# Designing a minibinder against a Francisellaceae 8-oxo-dGTP diphosphatase

The target was an 8-oxo-dGTP diphosphatase from Francisellaceae, a type of enzyme that clears oxidized guanine nucleotides before they can enter DNA.

Target sequence: MIKASIGIILNEERSKVYLSLRQAHQTYSGFWEFPGGKVEENESYEECIKREIFEEVGIIAQELELLEKKDYINKYNIHIFLEFYLITKYEGLPKAKEGQKLKLVNIYDLNKYNILPASESVIEKLIKLNKQI

Starting 90-residue minibinder: GDDDDDDEDDAEIEAFIEENEASLEELKNNNNKFLRLLFLIARAIDRAEGNPALQERLRQLFIRAAEARPGSSVARRMMKRLGDVPPSLQ

A model of the two together, with the target as the first chain:
Amino acid sequence: MIKASIGIILNEERSKVYLSLRQAHQTYSGFWEFPGGKVEENESYEECIKREIFEEVGIIAQELELLEKKDYINKYNIHIFLEFYLITKYEGLPKAKEGQKLKLVNIYDLNKYNILPASESVIEKLIKLNKQI
Amino acid sequence: GDDDDDDEDDAEIEAFIEENEASLEELKNNNNKFLRLLFLIARAIDRAEGNPALQERLRQLFIRAAEARPGSSVARRMMKRLGDVPPSLQ
């Protein structure tokens, strides 16, 4: 059983989100992803995403909103239990901490990016929730 | 530029250490405060680059803070990234 926690980091205006480009040595090289990772033993989904975004992006999350829970079944018929969190308040400025390419992308442009399949339903939710400023 | 910024950072970090040493007991029953403090200490260690004595004081604060919740997997993982893992966190 694999559990993963995913963080959708909004800019201050809530019109853009941060994406990371998967590197050449990783599976799905060239796909874009939201920051996140596997939930470890004795760790909640919320603890996981707070840790992962601190490690990957250098921010300290203050407010998390659960956007979606999902049982994603990959091509090997393995269940990956995902929780997607909207990160609406945090301390610090997002910065690539692990050598990844980090990009701030307008929510209405997300469909132009090859985003990991498990995250596609979240894009539709973000578009519906977004209000223009 | 850089010289003046380093002195101000070190003074802020020293005040941060003194402020938080007095309130570590509060962490036992507040996981959000616990995690936030650990992340702040780790950030302060990065800011103290070039000042090994201050980095060591911060590392000791981290260890004492982590003892408030000895079973924390987040604390163990962070301590591993900072170097040694004290026996109380194993």
């Amino acid at each position: 059983m694999i559990k993963a926690s995913i963080g959708i980091i909004l800019n201050e205006e809530r019109s853009k989100v941060y994406l990371s480009l998967r590197q050449a040595h990783q599976t799905y090289s060239g796909f874009w992803e939201f920051p996140g990772g596997k939930v470890e033993e004795n760790e909640s989904y919320e603890e996981c995403i707070k840790r992962e975004i601190f490690e990957e992006v250098g921010i300290i999350a203050q407010e998390l909103e659960l956007l979606e829970k999902k049982d994603y079944i990959n091509k090997y018929n393995i269940h990956i239990f995902l929780e997607f969190y909207l990160i609406t308040k945090y301390e610090g400025l997002p910065k690539a901490k692990e050598g990844q390419k980090l990009k701030l992308v307008n929510i209405y442009d997300l469909n132009k990016y090859n985003i990991l399949p498990a995250s596609e339903s979240v894009i539709e939710k973000l578009i519906k929730l977004n209000k223009q400023i | 530029g850089d010289d003046d910024d380093d002195d101000e950072d070190d003074a802020e970090i020293e005040a941060f250490i003194e402020e938080n040493e007095a309130s570590l007991e509060e962490l036992k029953n507040n996981n959000n405060k616990f995690l936030r403090l650990l992340f702040l200490i780790a950030r302060a260690i990065d800011r103290a680059e070039g000042n090994p004595a201050l980095q060591e004081r911060l590392r000791q604060l981290f260890i004492r803070a982590a003892e408030a919740r000895p079973g924390s997997s987040v604390a163990r993982r962070m301590m591993k990234r900072l170097g040694d893992v004290p026996p109380s966190l194993q």

The site centred on a target helix bearing E47, K50, R51, F54 and E55. Around it lay the strand residues I60 and E91 and loops containing E40 through E43, G58, K97 and E98. The binder approached with helices 2 and 4.

All structures and binding changes here were computed by a structure prediction model, and none was measured. Each design was made from the current lead, initially the starting sequence, and compared with it. Mutations always refer to the binder.

## The two contact helices

Predicted binding by the R43M+S73N design resembled that of the current lead. On helix 2, R43 had rested against target I60 and hydrogen-bonded to the backbone of target E91. Methionine gave up that bond but reached both F54 and I60. On helix 4, asparagine exchanged serine's bond to the target N42 backbone for one to E43, plus contact with E40. These trades may have balanced out, and neither mutation was kept.

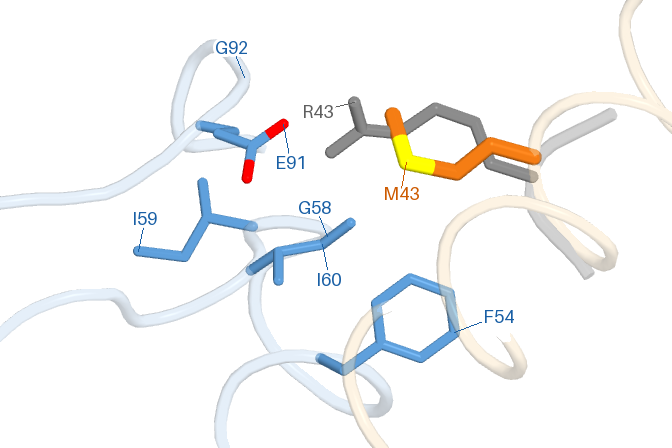
R43M near target F54, I60 and E91, with the old side chain gray, the new one orange and target residues blue. In every panel, a dashed line is a polar contact in that particular model; the description keeps to bonds found in a majority of the models.

R77H deserved a look because it improved predicted binding. The helix 4 arginine had formed salt bridges with target E40 and E55, but it also lay against the positively charged R51. Histidine hydrogen-bonded to both glutamates and still touched R51. Being mostly uncharged at neutral pH, it probably satisfied the acids without repelling the arginine. This design became the current lead.

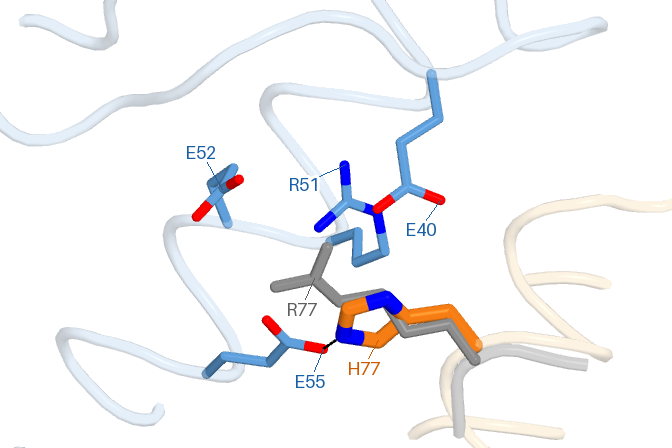
R77H with target E40, R51 and E55.

L40K amounted to a downgrade in predicted binding. The helix 2 leucine had sat against target I60. Lysine instead formed a salt bridge with target E91, as did binder R43. Exposed ion pairs compete with water, so they may have been poor compensation for a lost hydrophobic contact.

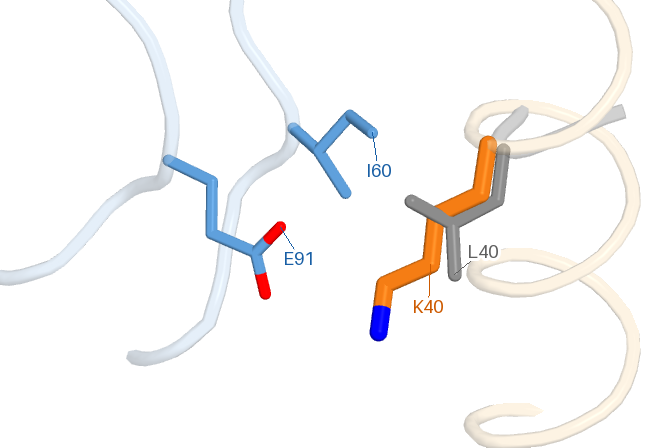
L40K with target I60 and E91.

When N32P+S73K was modelled, the complex was severely destabilized, with no reliable placement of the binder. N32, in helix 2, had hydrogen-bonded to target K50, while S73 had only grazed the loop from E40 to E43. Proline could not supply that bond and may have distorted the helix, or lysine may have crowded the loop. The pair did not separate these possibilities.

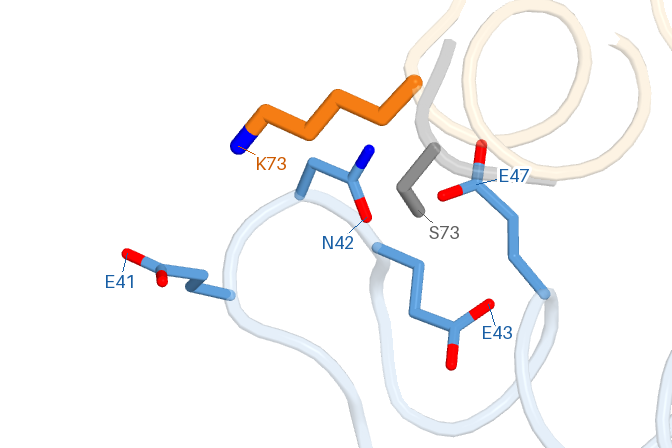
S73K with target E41, N42, E43 and E47.

With N32D+R81K, the binder was predicted to bind the target more readily. Aspartate turned the hydrogen bond with target K50 into a salt bridge. On helix 4, R81 had simply leaned on target E55, whereas lysine kept that contact and formed salt bridges with E55 and E98. Binder M78 also met target F54. Better charge pairing plausibly explained the gain, though neither mutation could claim it alone. Both entered the current lead.

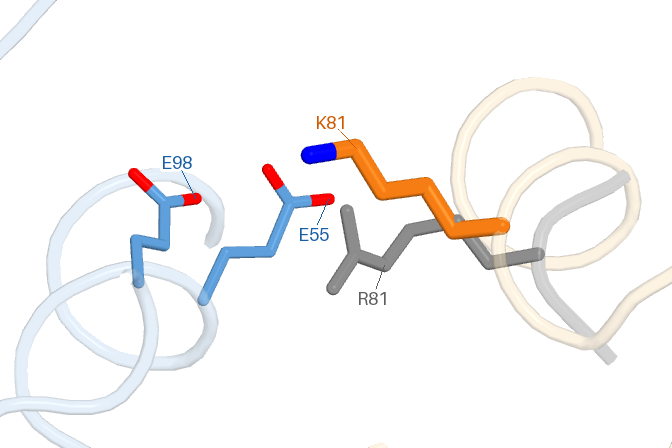
R81K with target E55 and E98.

## Around target R51, F54 and I60

Predicted binding by the F39W+K81R design trailed far behind that of the current lead, and no dependable complex emerged. F39, on helix 2, had nestled among target K50, R51, F54 and I60, while K81 had paired with E55 and E98. Since earlier leads had docked with arginine at 81, the bulkier tryptophan was the likelier cause.

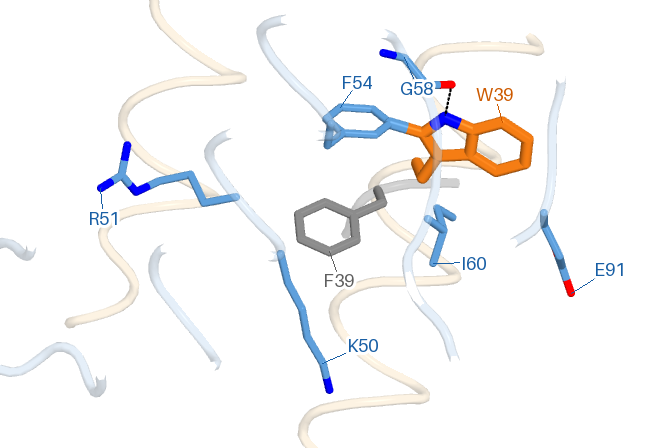
F39W with target K50, R51, F54 and I60.

H77Y was instructive because it impaired predicted binding. Tyrosine retained histidine's contact with target R51 and hydrogen bond to E55, but lost E40. Binder K81 also parted from target E55, and M78 from F54, although S73 gained a bond to the target N42 backbone. Like arginine, tyrosine reaches farther than histidine, which suggested that this spot suited a compact polar side chain.

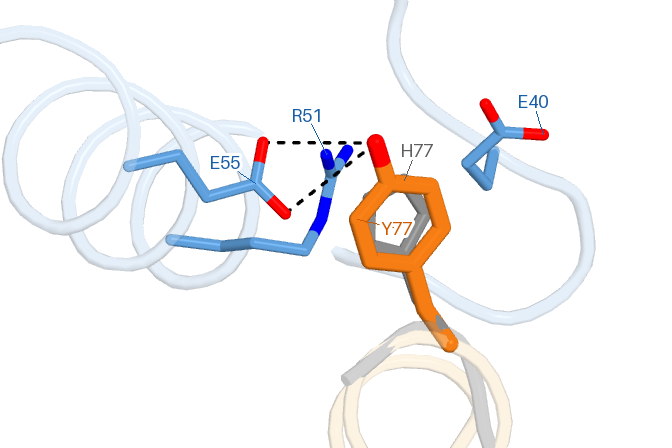
H77Y with target E40, R51 and E55.

R36K+F39Y counted as a major downgrade in predicted binding, leaving the binder's position uncertain. R36, on helix 2, had formed a salt bridge with target E91, and lysine preserved its charge with less reach. Tyrosine added a hydroxyl to the ring lodged beside target F54 and I60. Burying that group without a partner could have been costly, but either mutation might have contributed.

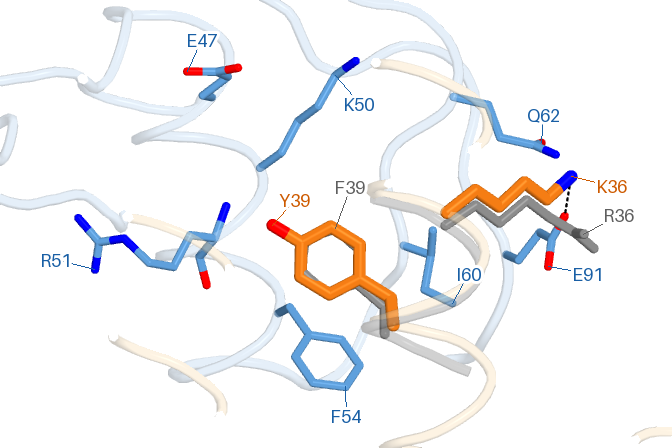
R36K+F39Y with target K50, R51, F54, I60 and E91.

Modelling F39R+L40T greatly destabilized the complex and yielded no trustworthy arrangement. Both original residues had touched target I60. Arginine would have brought positive charge beside target K50 and R51, while threonine offered less nonpolar surface than leucine. Together they probably dismantled the hydrophobic centre of the interface.

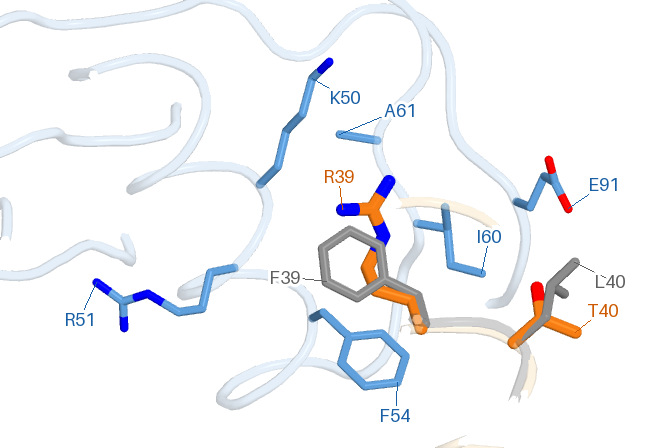
F39R+L40T laid onto the earlier design's pose, with target K50, R51, F54 and I60.

Carrying L40G, the binder was expected to bind less readily. Glycine scarcely reached target I60, and its neighbours rearranged. Binder R36 left target E91 for I60, while R43 gave up I60 and its bond to the E91 backbone for a salt bridge with E91. Glycine may also have loosened the helix, but the shared result with L40K pointed to the value of leucine covering I60.

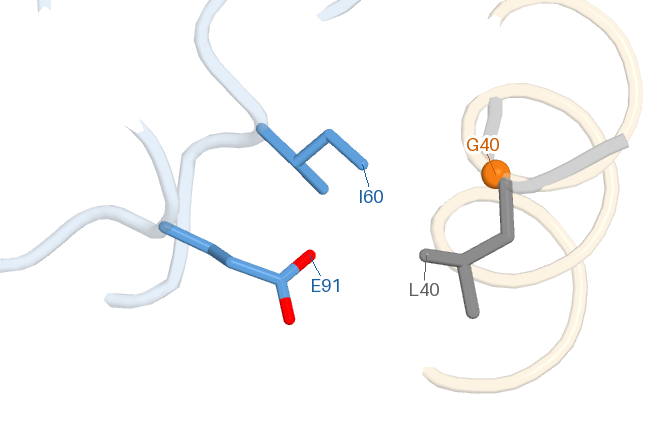
L40G with target I60 and E91.

Predicted binding by the A42M design was close to that of the current lead. Alanine and methionine both touched target F54 from helix 2. Binder H77 gained contact with target E55, but salt bridges from binder D46 to target K97 and from K81 to E98 disappeared. There was apparently room for the larger side chain without any net benefit, so alanine stayed.

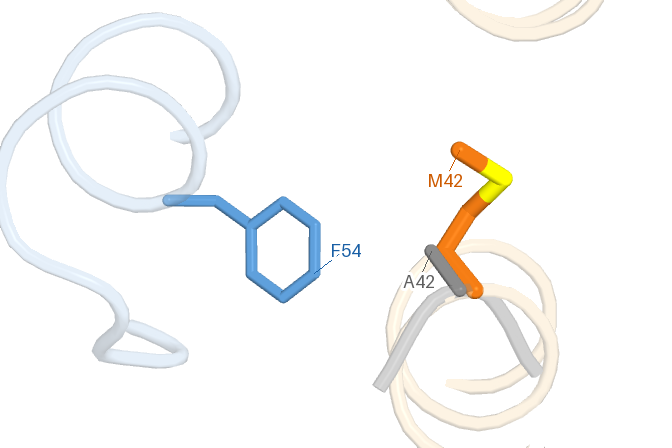
A42M with target F54.

## Target E91 and the loop from E40 to E43

R36E+D46E merited attention because it left predicted binding about the same. The charge reversal broke the salt bridge from binder position 36 to target E91, leaving glutamate just brushing I60 and Q62. Binder R43 paired with E91 instead, perhaps cushioning the loss. On the same helix, E46 preserved aspartate's salt bridge to target K97. Binder M78 lost target F54 and K81 lost E98, and the pair was not kept.

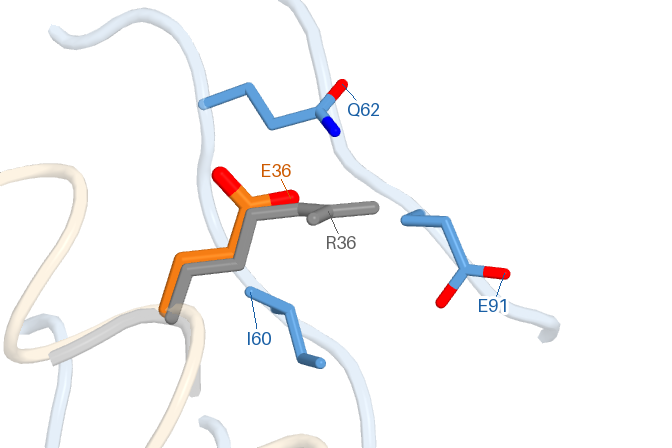
R36E with target I60, Q62 and E91.

R36I+R76D was a step down in predicted binding. Isoleucine only skimmed target I60, and binder R43 again took over the salt bridge to E91. On helix 4, R76 had lightly touched target E41, whereas aspartate made no lasting contact. Because the previous design had tolerated losing R36, negative charge near the acidic loop was a reasonable suspect. Isoleucine's own effect could not be excluded.

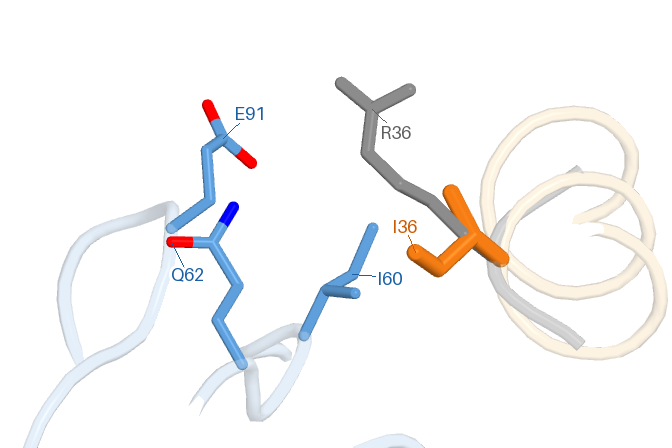
R36I with target I60, Q62 and E91.

When V74H was modelled, the complex was strongly destabilized and the binder could not be placed with confidence. The helix 4 valine had fitted against target E43 and R51, whose side chains offer nonpolar stems beneath their charged tips. A larger, polar ring probably did not fit there. This single mutation showed how sensitive position 74 was.

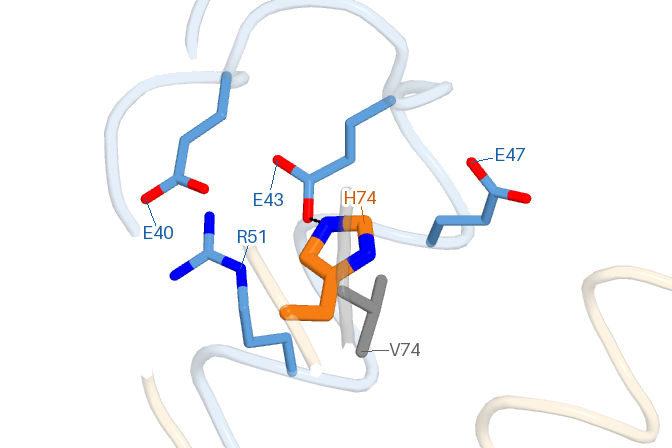
V74H with target E40, E43, E47 and R51.

With S73A+D84I, the binder was predicted to engage the target more readily. In the current lead, S73 had hydrogen-bonded to the backbone of target E41. Alanine rested against E43 instead, and its preference for helices may have steadied helix 4. Loop position 84 had no persistent target contact before or after, and binder M78 lost touch with target F54. The contacts did not fully explain the gain or assign it to either mutation. Both were carried into the current lead.

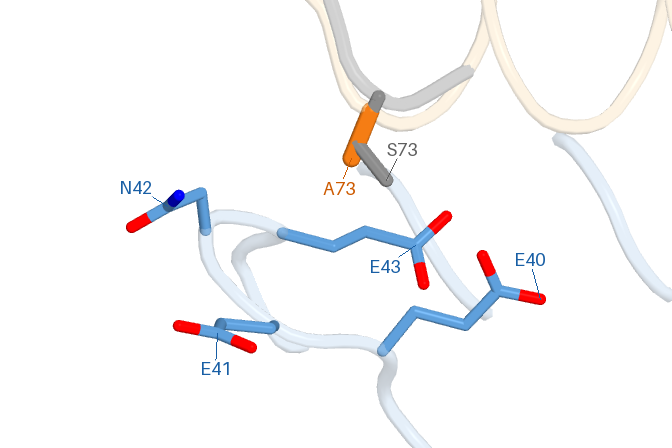
S73A with target E40, E41, N42 and E43.

## The centre and its surroundings

Predicted binding by the F39W+L40Y design fell far short of the current lead's, with no credible docking. Larger aromatics replaced both the phenylalanine among target K50, R51, F54 and I60 and the leucine beside I60. Overcrowding seemed likely, consistent with the earlier design containing F39W.

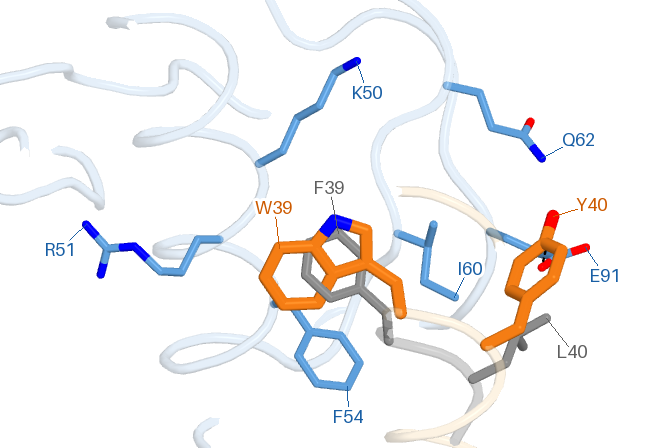
F39W+L40Y with target K50, R51, F54 and I60.

E18D+K80R was informative because it did not appreciably move predicted binding. Position 18, on helix 1, made no sustained target contact with either acid. On helix 4, arginine formed a salt bridge with target E40 that lysine had not. An extra ion pair evidently did not guarantee a predicted gain, and neither mutation was retained.

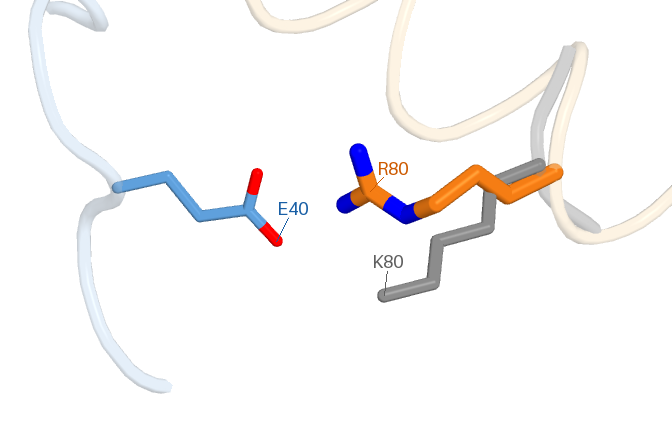
K80R with target E40.

D2G+A65V could be regarded as neutral for predicted binding. Neither position 2, in the N-terminal loop, nor position 65, in helix 3, held a contact with the target before or after. That probably explained the indifference, and the current lead was unchanged.

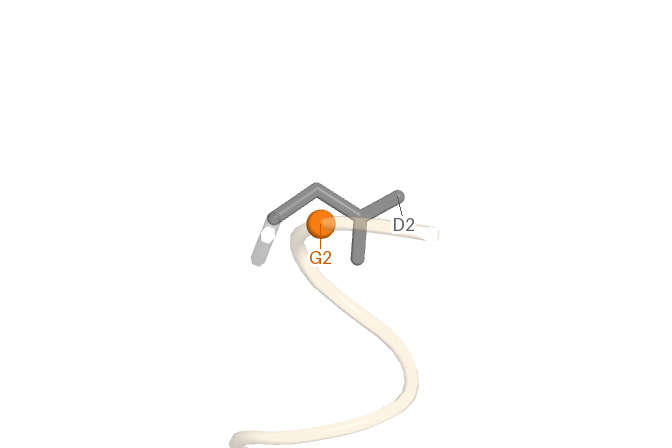
D2G, with no target residue close enough to be drawn.

In the model of F39S+R43E, the complex was badly destabilized and had no convincing geometry. Serine removed the ring that had contacted target K50, R51, F54 and I60. Glutamate replaced an arginine that had touched I60 and hydrogen-bonded to the backbone of target G58, a bond an acidic side chain was ill suited to donate. Either loss could have mattered.

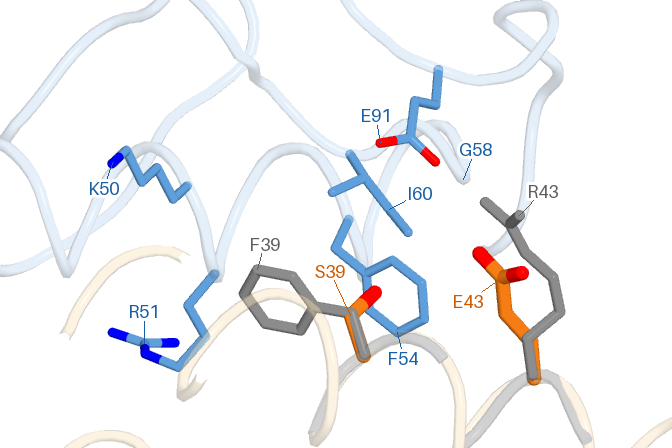
F39S+R43E laid onto the earlier design's pose, with target K50, R51, F54, G58 and I60.

## The interface as a whole

The best design overall carried N32D+S73A+R77H+R81K+D84I. Its predicted binding was far better than that of the starting design, and its interface was modelled with confidence.

Final sequence: GDDDDDDEDDAEIEAFIEENEASLEELKNNNDKFLRLLFLIARAIDRAEGNPALQERLRQLFIRAAEARPGSAVARHMMKKLGIVPPSLQ

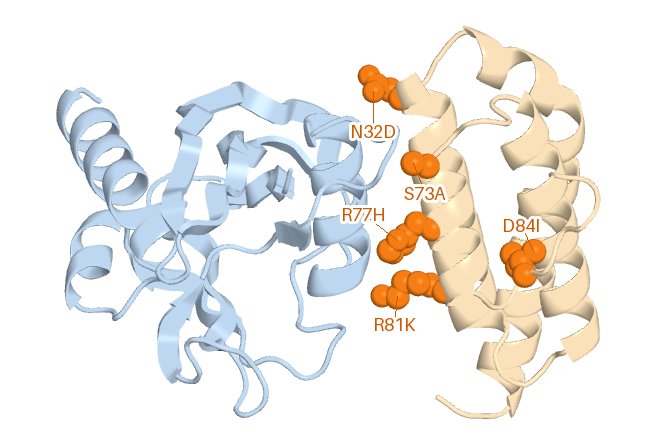
The final complex, with the target pale blue, the binder pale orange and side chains that differ from the start shown as orange spheres.

On helix 2, the predictions favored a hydrophobic centre, with F39 among target K50, R51, F54 and I60, and L40 covering I60. Every design that replaced F39 lost its reliable placement, though each also carried a second mutation. Position 42 accepted alanine or methionine against target F54.

On helix 4, they favored a small nonpolar valine at 74 against target E43, E47 and R51, and a compact, polar histidine at 77 among E40, R51 and E55. Alanine at 73 suited the neighbouring loop, although its contribution was never separated from that of I84.

Around this centre, they favored complementary charges, with D32 facing target K50 and K81 facing E55 and E98, again introduced only as a pair. Binder N31 hydrogen-bonded to target E47, R43 to the G58 backbone and R76 to the E41 backbone. The salt bridge from R36 to target E91 appeared replaceable.

The predictions argued against changing the ring at 39, stripping hydrophobic cover from 40, placing a bulky polar residue at 74, or using arginine or tyrosine at 77. Less certainly, they discouraged proline at 32, lysine at 73, and acids at 43 or 76. Above all, they favored side chains that fitted closely, since added salt bridges did not make up for lost packing.